Scientist: What is the target, and where does the binder sit on it?

Colleague: It is a response regulatory domain-containing protein from Oxalobacteraceae. The site takes in one face of a helix and the neighboring strands, which a 63-residue minibinder meets with its second and third helices. All structures and outcomes here are predictions, untested by experiment.

Scientist: The target sequence is: MPTILIAEDNLDAMESLTEVLRTEGYAVLAAQDGQVAIEIAKVFKPDVVLTDIDMPNLDGLSLCFQIKANADLANIPVVLLSGRLPIYQPEGVFDVIQKPMLIEEVLSSVRAAVRHSKTSRMESEICTS

The starting binder, our current lead, is: SRREKMEEIFEEILADFKASGGDLAAAVRRILAETEKNGFSDEEKAEFKDKRKAAIIEWQAQQ

Predicted structure:
């Protein structure tokens, strides 16, 4: 069962995202800021990180950077939720979803990220054989 | 034994997680601290991770 780490400081948004993803058969780990998110990622190594950009303590861009800088986590795709314009995809980010977001946009992006996570793990295993 | 110590640490953390009503942030912070303090190998960390994840999911399913 793929595990999605959601980093979101807005409790209503967190609840909505969690419900949507669990209904689709994903396990969800929730973090209310980027610092908690990186700590959860280190322990449980989720298949995908879905993060808001604007969060206290450690923002979503900084979270993405730390994930990509950690060799054990670098293969985990990070999807950003952006309320900023213009939308641009920073280096190392798998996808960006513009707010206000549609449920189908979230599900489509997460499904693609899960697929990418599985492919990246397989390629890494081949390279180390 | 090192394995026995690891299992005792895990059981304490799981007990605290349940007593807190499922405070995942606290559990994760303690796992990270104990892992660093004890210097667990990559293999030990992976086994510890799998057991912790499974136990948490099982407990949440019972709620």
């Amino acid at each position: 069962m793929p595990t999605i780490l959601i980093a979101e400081d807005n409790l209503d948004a967190m609840e909505s995202l969690t419900e949507v993803l669990r209904t689709e058969g994903y396990a969800v780990l929730a973090a209310q800021d980027g610092q908690v998110a990186i700590e959860i990622a280190k322990v449980f190594k989720p298949d995908v990180v879905l993060t808001d950009i604007d969060m206290p303590n450690l923002d979503g861009l900084s979270l993405c950077f730390q994930i990509k800088a950690n060799a054990d986590l670098a293969n985990i795709p990070v999807v950003l939720l952006s309320g900023r314009l213009p939308i641009y995809q920073p280096e190392g980010v798998f996808d960006v979803i513009q707010k206000p977001m549609l449920i189908e946009e979230v599900l489509s992006s997460v499904r693609a990220a899960v697929r990418h996570s599985k492919t990246s793990r397989m390629e890494s295993e081949i390279c180390t054989s | 034994s090192r394995r026995e110590k690891m299992e005792e640490i895990f059981e304490e953390i799981l007990a605290d997680f349940k007593a807190s009503g499922g405070d995942l942030a606290a559990a994760v912070r303690r796992i990270l601290a104990e892992t660093e303090k004890n210097g667990f190998s990559d293999e030990e960390k992976a086994e510890f991770k799998d057991k912790r994840k499974a136990a948490i999911i099982e407990w949440q399913a019972q709620q």

Binder L32, in helix 2, rests against target E39 and V43. Suppose someone swaps in L32F. Is that an upgrade for binding?

Colleague: No, a predicted downgrade. The candidate has no reliable placement on the target. The aromatic ring may be too bulky for leucine's space.

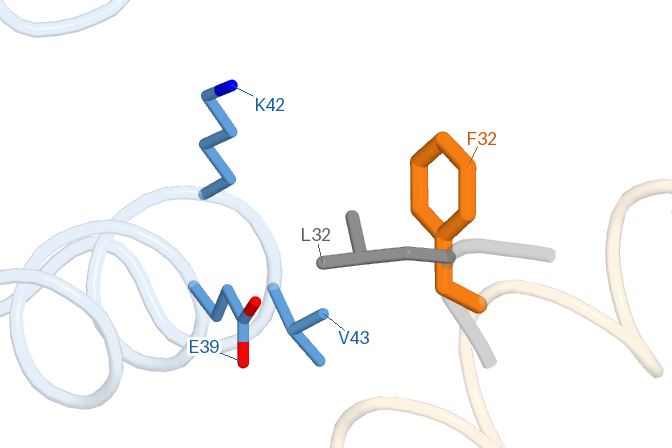
L32F beside target E39, K42 and V43, with the old side chain gray, the new one orange and target residues blue. Only one of the repeated predictions is pictured each time, with dashes for its possible hydrogen bonds; the discussion ignores those that don't recur across predictions.

Scientist: Binder V28, also in helix 2, touches target E39, I40, V43 and F44. Would V28Y improve on the current lead?

Colleague: No, it is a predicted setback, and how the binder docks becomes uncertain. Valine is closely surrounded, so tyrosine probably lacks room.

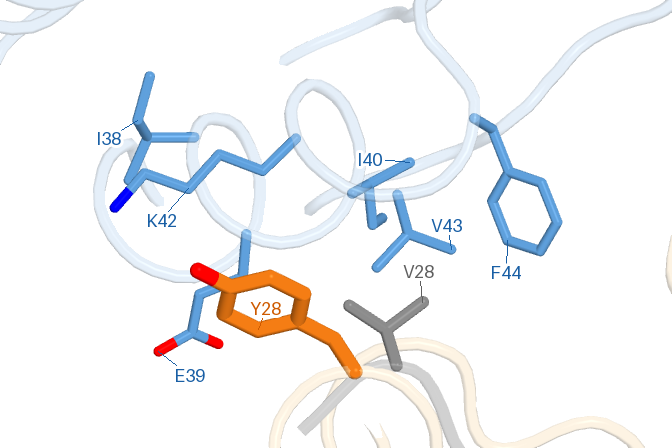
V28Y laid onto the earlier design's pose, with target I38, E39, I40, K42, V43 and F44.

Scientist: Back to binder L32, against target E39 and V43. Rate L32N: helps, hurts, or neutral?

Colleague: Hurts, by prediction, with no trustworthy bound arrangement. Asparagine is shorter and polar, and likely covers target V43 poorly. Taken with L32F, this suggests that both shape and nonpolar character matter.

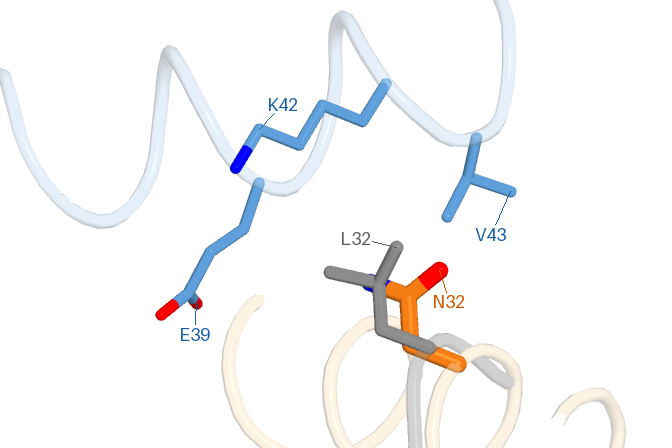
L32N with target E39, K42 and V43.

Scientist: Binder R52, in helix 3, only grazes target F44. What do you expect R52M to do to binding strength?

Colleague: Probably strengthen it greatly, and this candidate becomes the current lead. M52 settles against target F44, while binder K53 gains a hydrogen bond to that residue's backbone. An uncharged, greasy side chain plausibly suits the edge of this hydrophobic patch better than arginine.

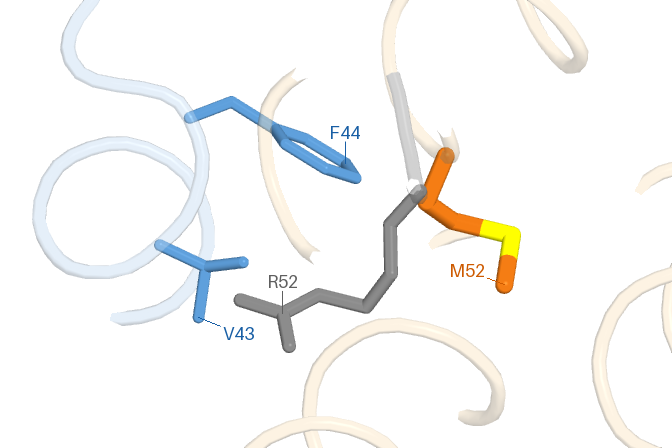
R52M with target V43 and F44.

Scientist: Along with that backbone bond, binder K53 lies against target T3 and F44. Is it true that K53E would impair recognition?

Colleague: True, predicted recognition is badly impaired. E53 still touches target F44 and hydrogen-bonds to T3, but the backbone bond is gone. Lysine can donate a hydrogen bond to a backbone carbonyl and glutamate cannot, which may explain the loss, though the charge reversal could also contribute.

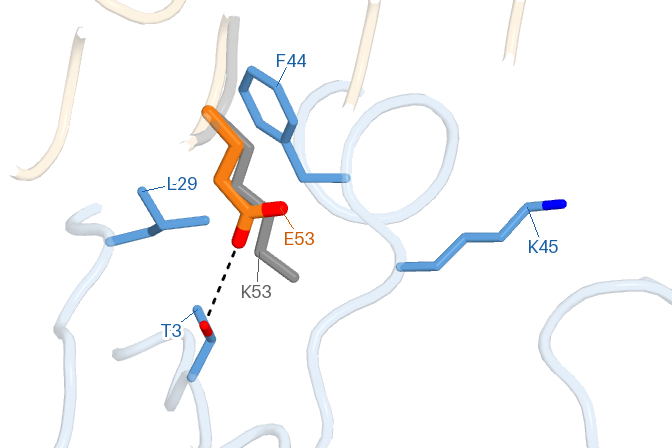
K53E with target T3, L29, F44 and K45.

Scientist: Binder R29, in helix 2, forms a salt bridge with target E39. Would R29L be an upgrade?

Colleague: No, a computed downgrade. The leucine finds no lasting contact with the target, so the likely cost is giving up a charge pair with nothing to replace it.

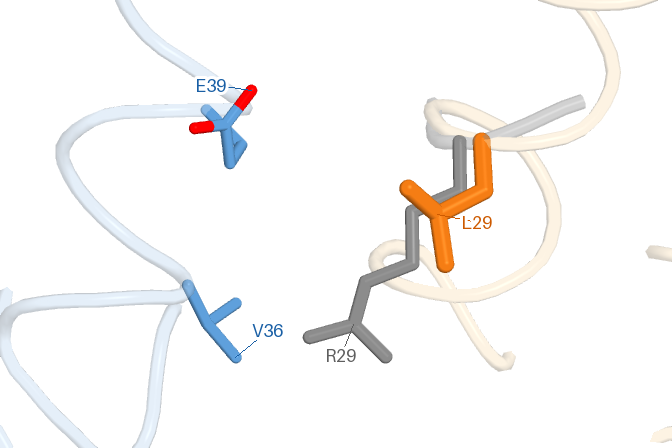
R29L with target V36 and E39.

Scientist: R29Y replaces that same partner of target E39. Would switching to this candidate improve our binder?

Colleague: No, it is predicted to be a lateral change, so arginine stays. Tyrosine leans against target E39, and that contact may make up for the missing salt bridge.

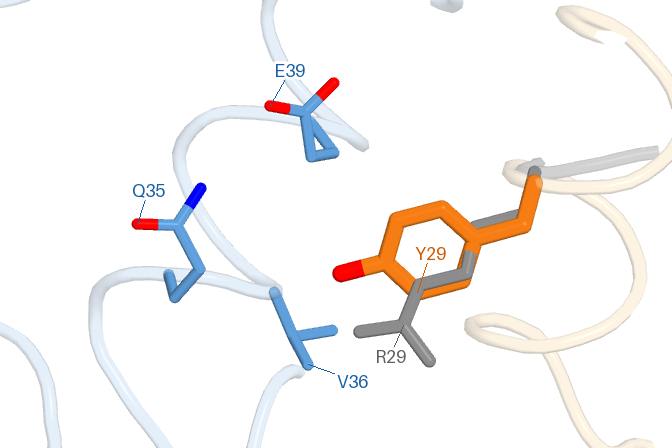
R29Y with target Q35, V36 and E39.

Scientist: Binder I31, in helix 2, sits against target V43 and F44 in the current lead. Does I31M help, hurt, or make no difference?

Colleague: It hurts a great deal in the prediction. Methionine touches the same two residues, so the contacts don't explain it. Perhaps branched isoleucine fits more firmly than a flexible chain.

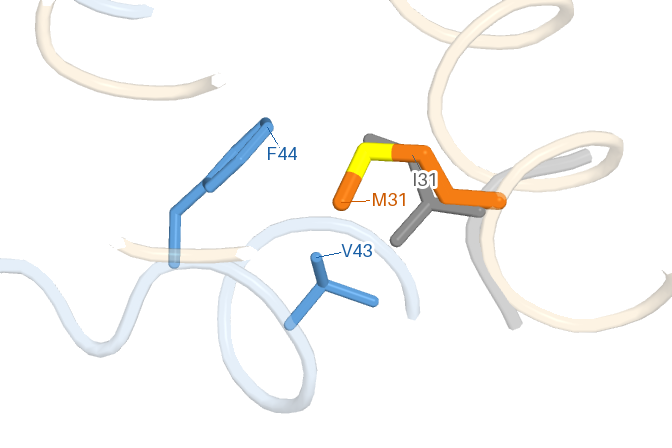
I31M with target V43 and F44.

Scientist: Binder L24, in helix 2, contacts target L29 on a strand and I40 on the helix. What would L24R do to binding, if anything?

Colleague: I would expect it to weaken sharply. Arginine keeps the contact with target I40 but loses target L29. It probably puts a charge where the surface prefers hydrocarbon.

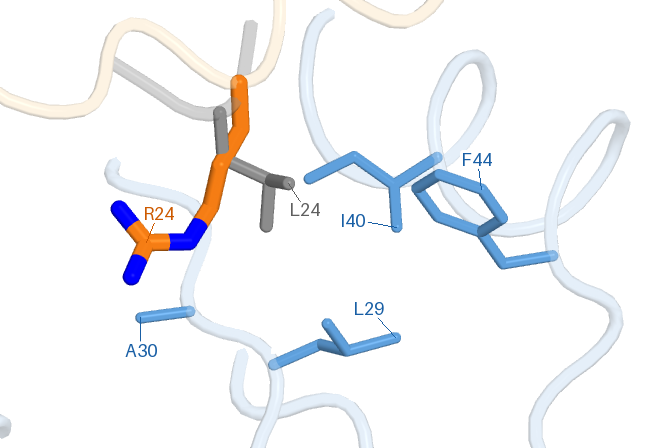
L24R with target L29, A30, I40 and F44.

Scientist: Binder I57, in helix 3, touches target A27 on a strand. Say I claim that I57L impairs recognition. True?

Colleague: Not true; modelled recognition improves, and I57L joins R52M in the current lead. Leucine also touches target A27, so no new partner accounts for the gain. Its greater preference for helices may help.

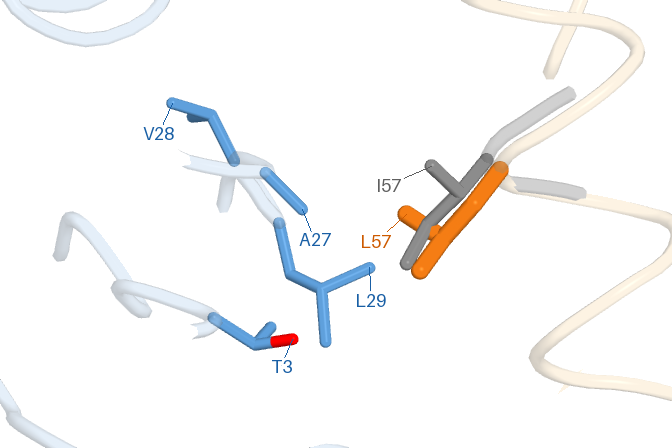
I57L with target T3, A27, V28 and L29.

Scientist: Suppose we make V28K, where the binder's valine nestles among target E39, I40, V43 and F44. Is that an upgrade?

Colleague: No, a large predicted downgrade, without a dependable docking position. Despite the nearby glutamate, this spot is mostly nonpolar. Lysine is charged and, like tyrosine, probably too big for it.

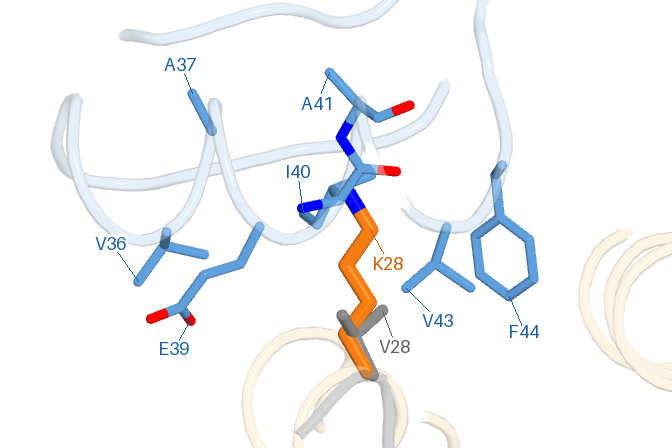
V28K laid onto the earlier design's pose, with target V36, A37, E39, I40, A41, V43 and F44.

Scientist: Binder K49, in helix 3, now rests on target V43. Would trading the current lead for the K49N candidate be an improvement?

Colleague: Yes, a predicted improvement, and K49N is carried forward. Asparagine also rests on target V43, leaving the cause unclear. A shorter side chain may fit more easily, or removing the positive charge may help.

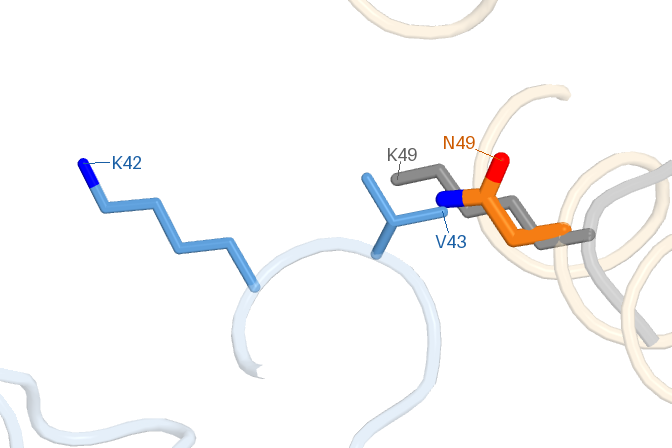
K49N with target K42 and V43.

Scientist: How do you rate I31P, at the binder isoleucine that covers target V43 and F44?

Colleague: It is predicted to hurt severely. Proline makes no consistent contact with the target. It also lacks the backbone hydrogen needed for helical hydrogen bonding, so it may distort helix 2.

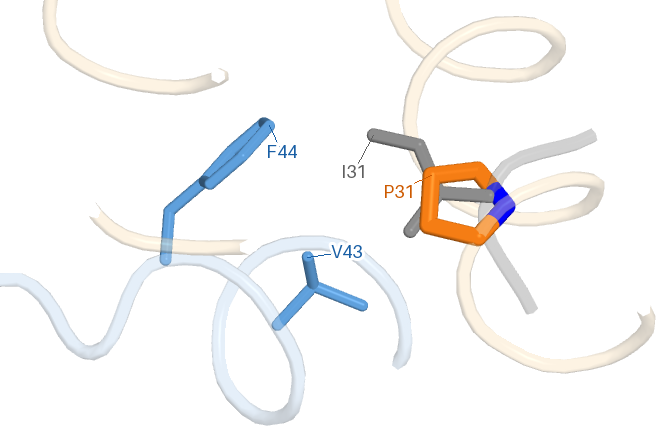
I31P with target V43 and F44.

Scientist: Binder N49 touches target V43. What is your expectation for binding strength with N49L?

Colleague: It is expected to be much weaker. Leucine scarcely reaches target V43. Elsewhere, binder I31 and M52 lose their packing against target F44, and binder K53 loses its packing against target T3. The bulkier hydrophobic group may shift the whole interface.

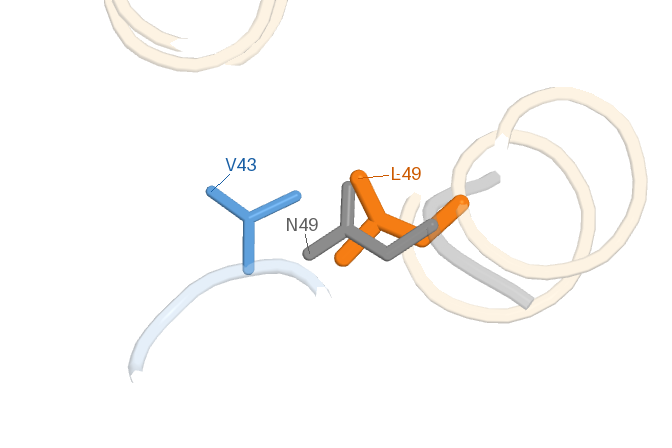
N49L with target V43.

Scientist: Binder L24 spans target L29 and I40. L24F would impair recognition: true or not?

Colleague: Not true; predicted recognition stays about steady, and leucine is kept. Phenylalanine holds both contacts and adds target A30. Binder K53 gains a hydrogen bond to the backbone of target K45, while binder Q60 touches target R22 and hydrogen-bonds to the backbone of target V28. There seems to be room for a larger nonpolar group, but extra contacts need not make a better design.

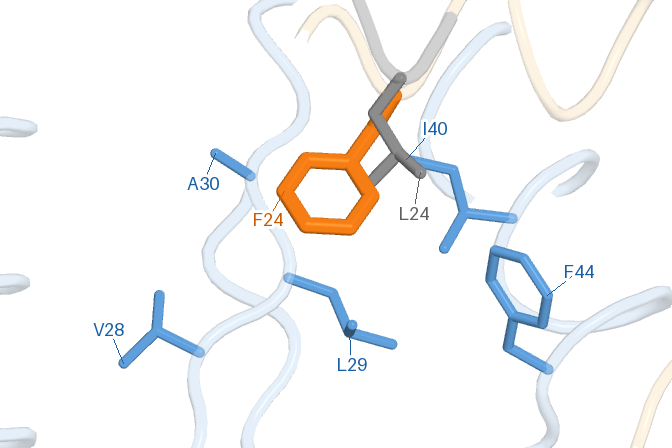
L24F with target V28, L29, A30, I40 and F44.

Scientist: Binder M52 lies against target F44. If someone swaps in M52L, is that an upgrade?

Colleague: No, the prediction is more of a wash, and methionine stays. Leucine only brushes target F44, much as arginine does. The gain from R52M may therefore owe more to replacing a long, charged residue than to methionine's own packing.

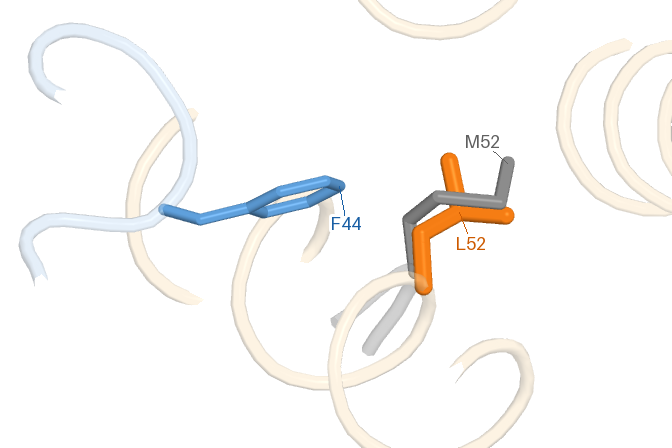
M52L with target F44.

Scientist: Returning to binder N49, on target V43, would N49A improve the current lead?

Colleague: No, it is a sideways move in the prediction, so asparagine remains. Alanine keeps the contact with target V43. Alongside lysine and leucine, this suggests that compactness matters more here than asparagine's amide.

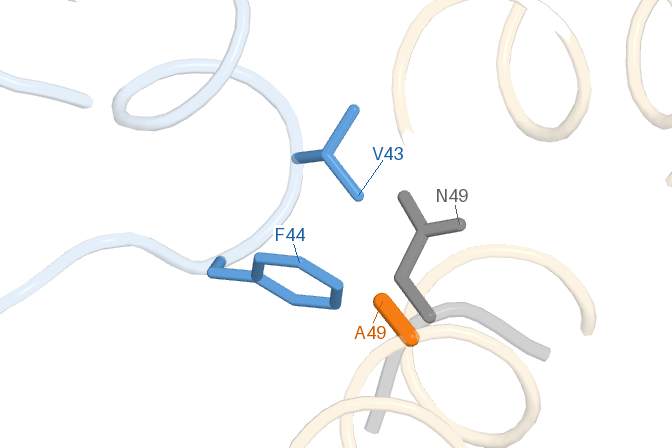
N49A with target V43 and F44.

Scientist: Which design comes out best overall?

Colleague: The one carrying R52M, I57L and K49N, all in helix 3. It is predicted to be far better than the start, and its interface is modelled with confidence. Its sequence is: SRREKMEEIFEEILADFKASGGDLAAAVRRILAETEKNGFSDEEKAEFNDKMKAAILEWQAQQ

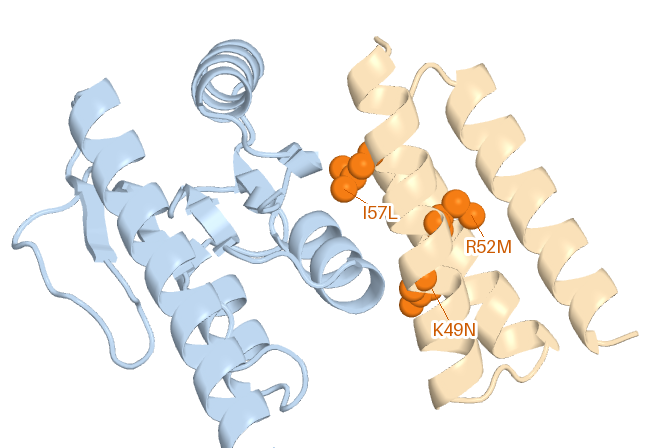
The whole final complex, with the target pale blue, the binder pale orange and the side chains changed by K49N, R52M and I57L as orange spheres.

Scientist: So what does this target want from a binder?

Colleague: The predictions favor closely fitted nonpolar cover for target I40, V43 and F44. On binder helix 2, that means a small valine at 28, isoleucine at 31 and leucine at 32, with leucine or phenylalanine at 24 reaching toward the strand. Binder position 29 does best when it engages target E39, as arginine or tyrosine does.

On binder helix 3, they favor compact asparagine or alanine at 49, methionine or leucine at 52, and lysine at 53 to bond with the backbone of target F44. Leucine is preferred at 57, against target A27. Binder A25 and I56 also touch target V36 and F44, respectively, though no mutation probes them.

The predictions argue against bulk at binder positions 28 and 49, arginine at 24 or 52, leucine at 29 and glutamate at 53. They also disfavor methionine or proline at 31 and phenylalanine or asparagine at 32. Near the center of this site, a side chain seems to need a matching shape as well as hydrophobicity.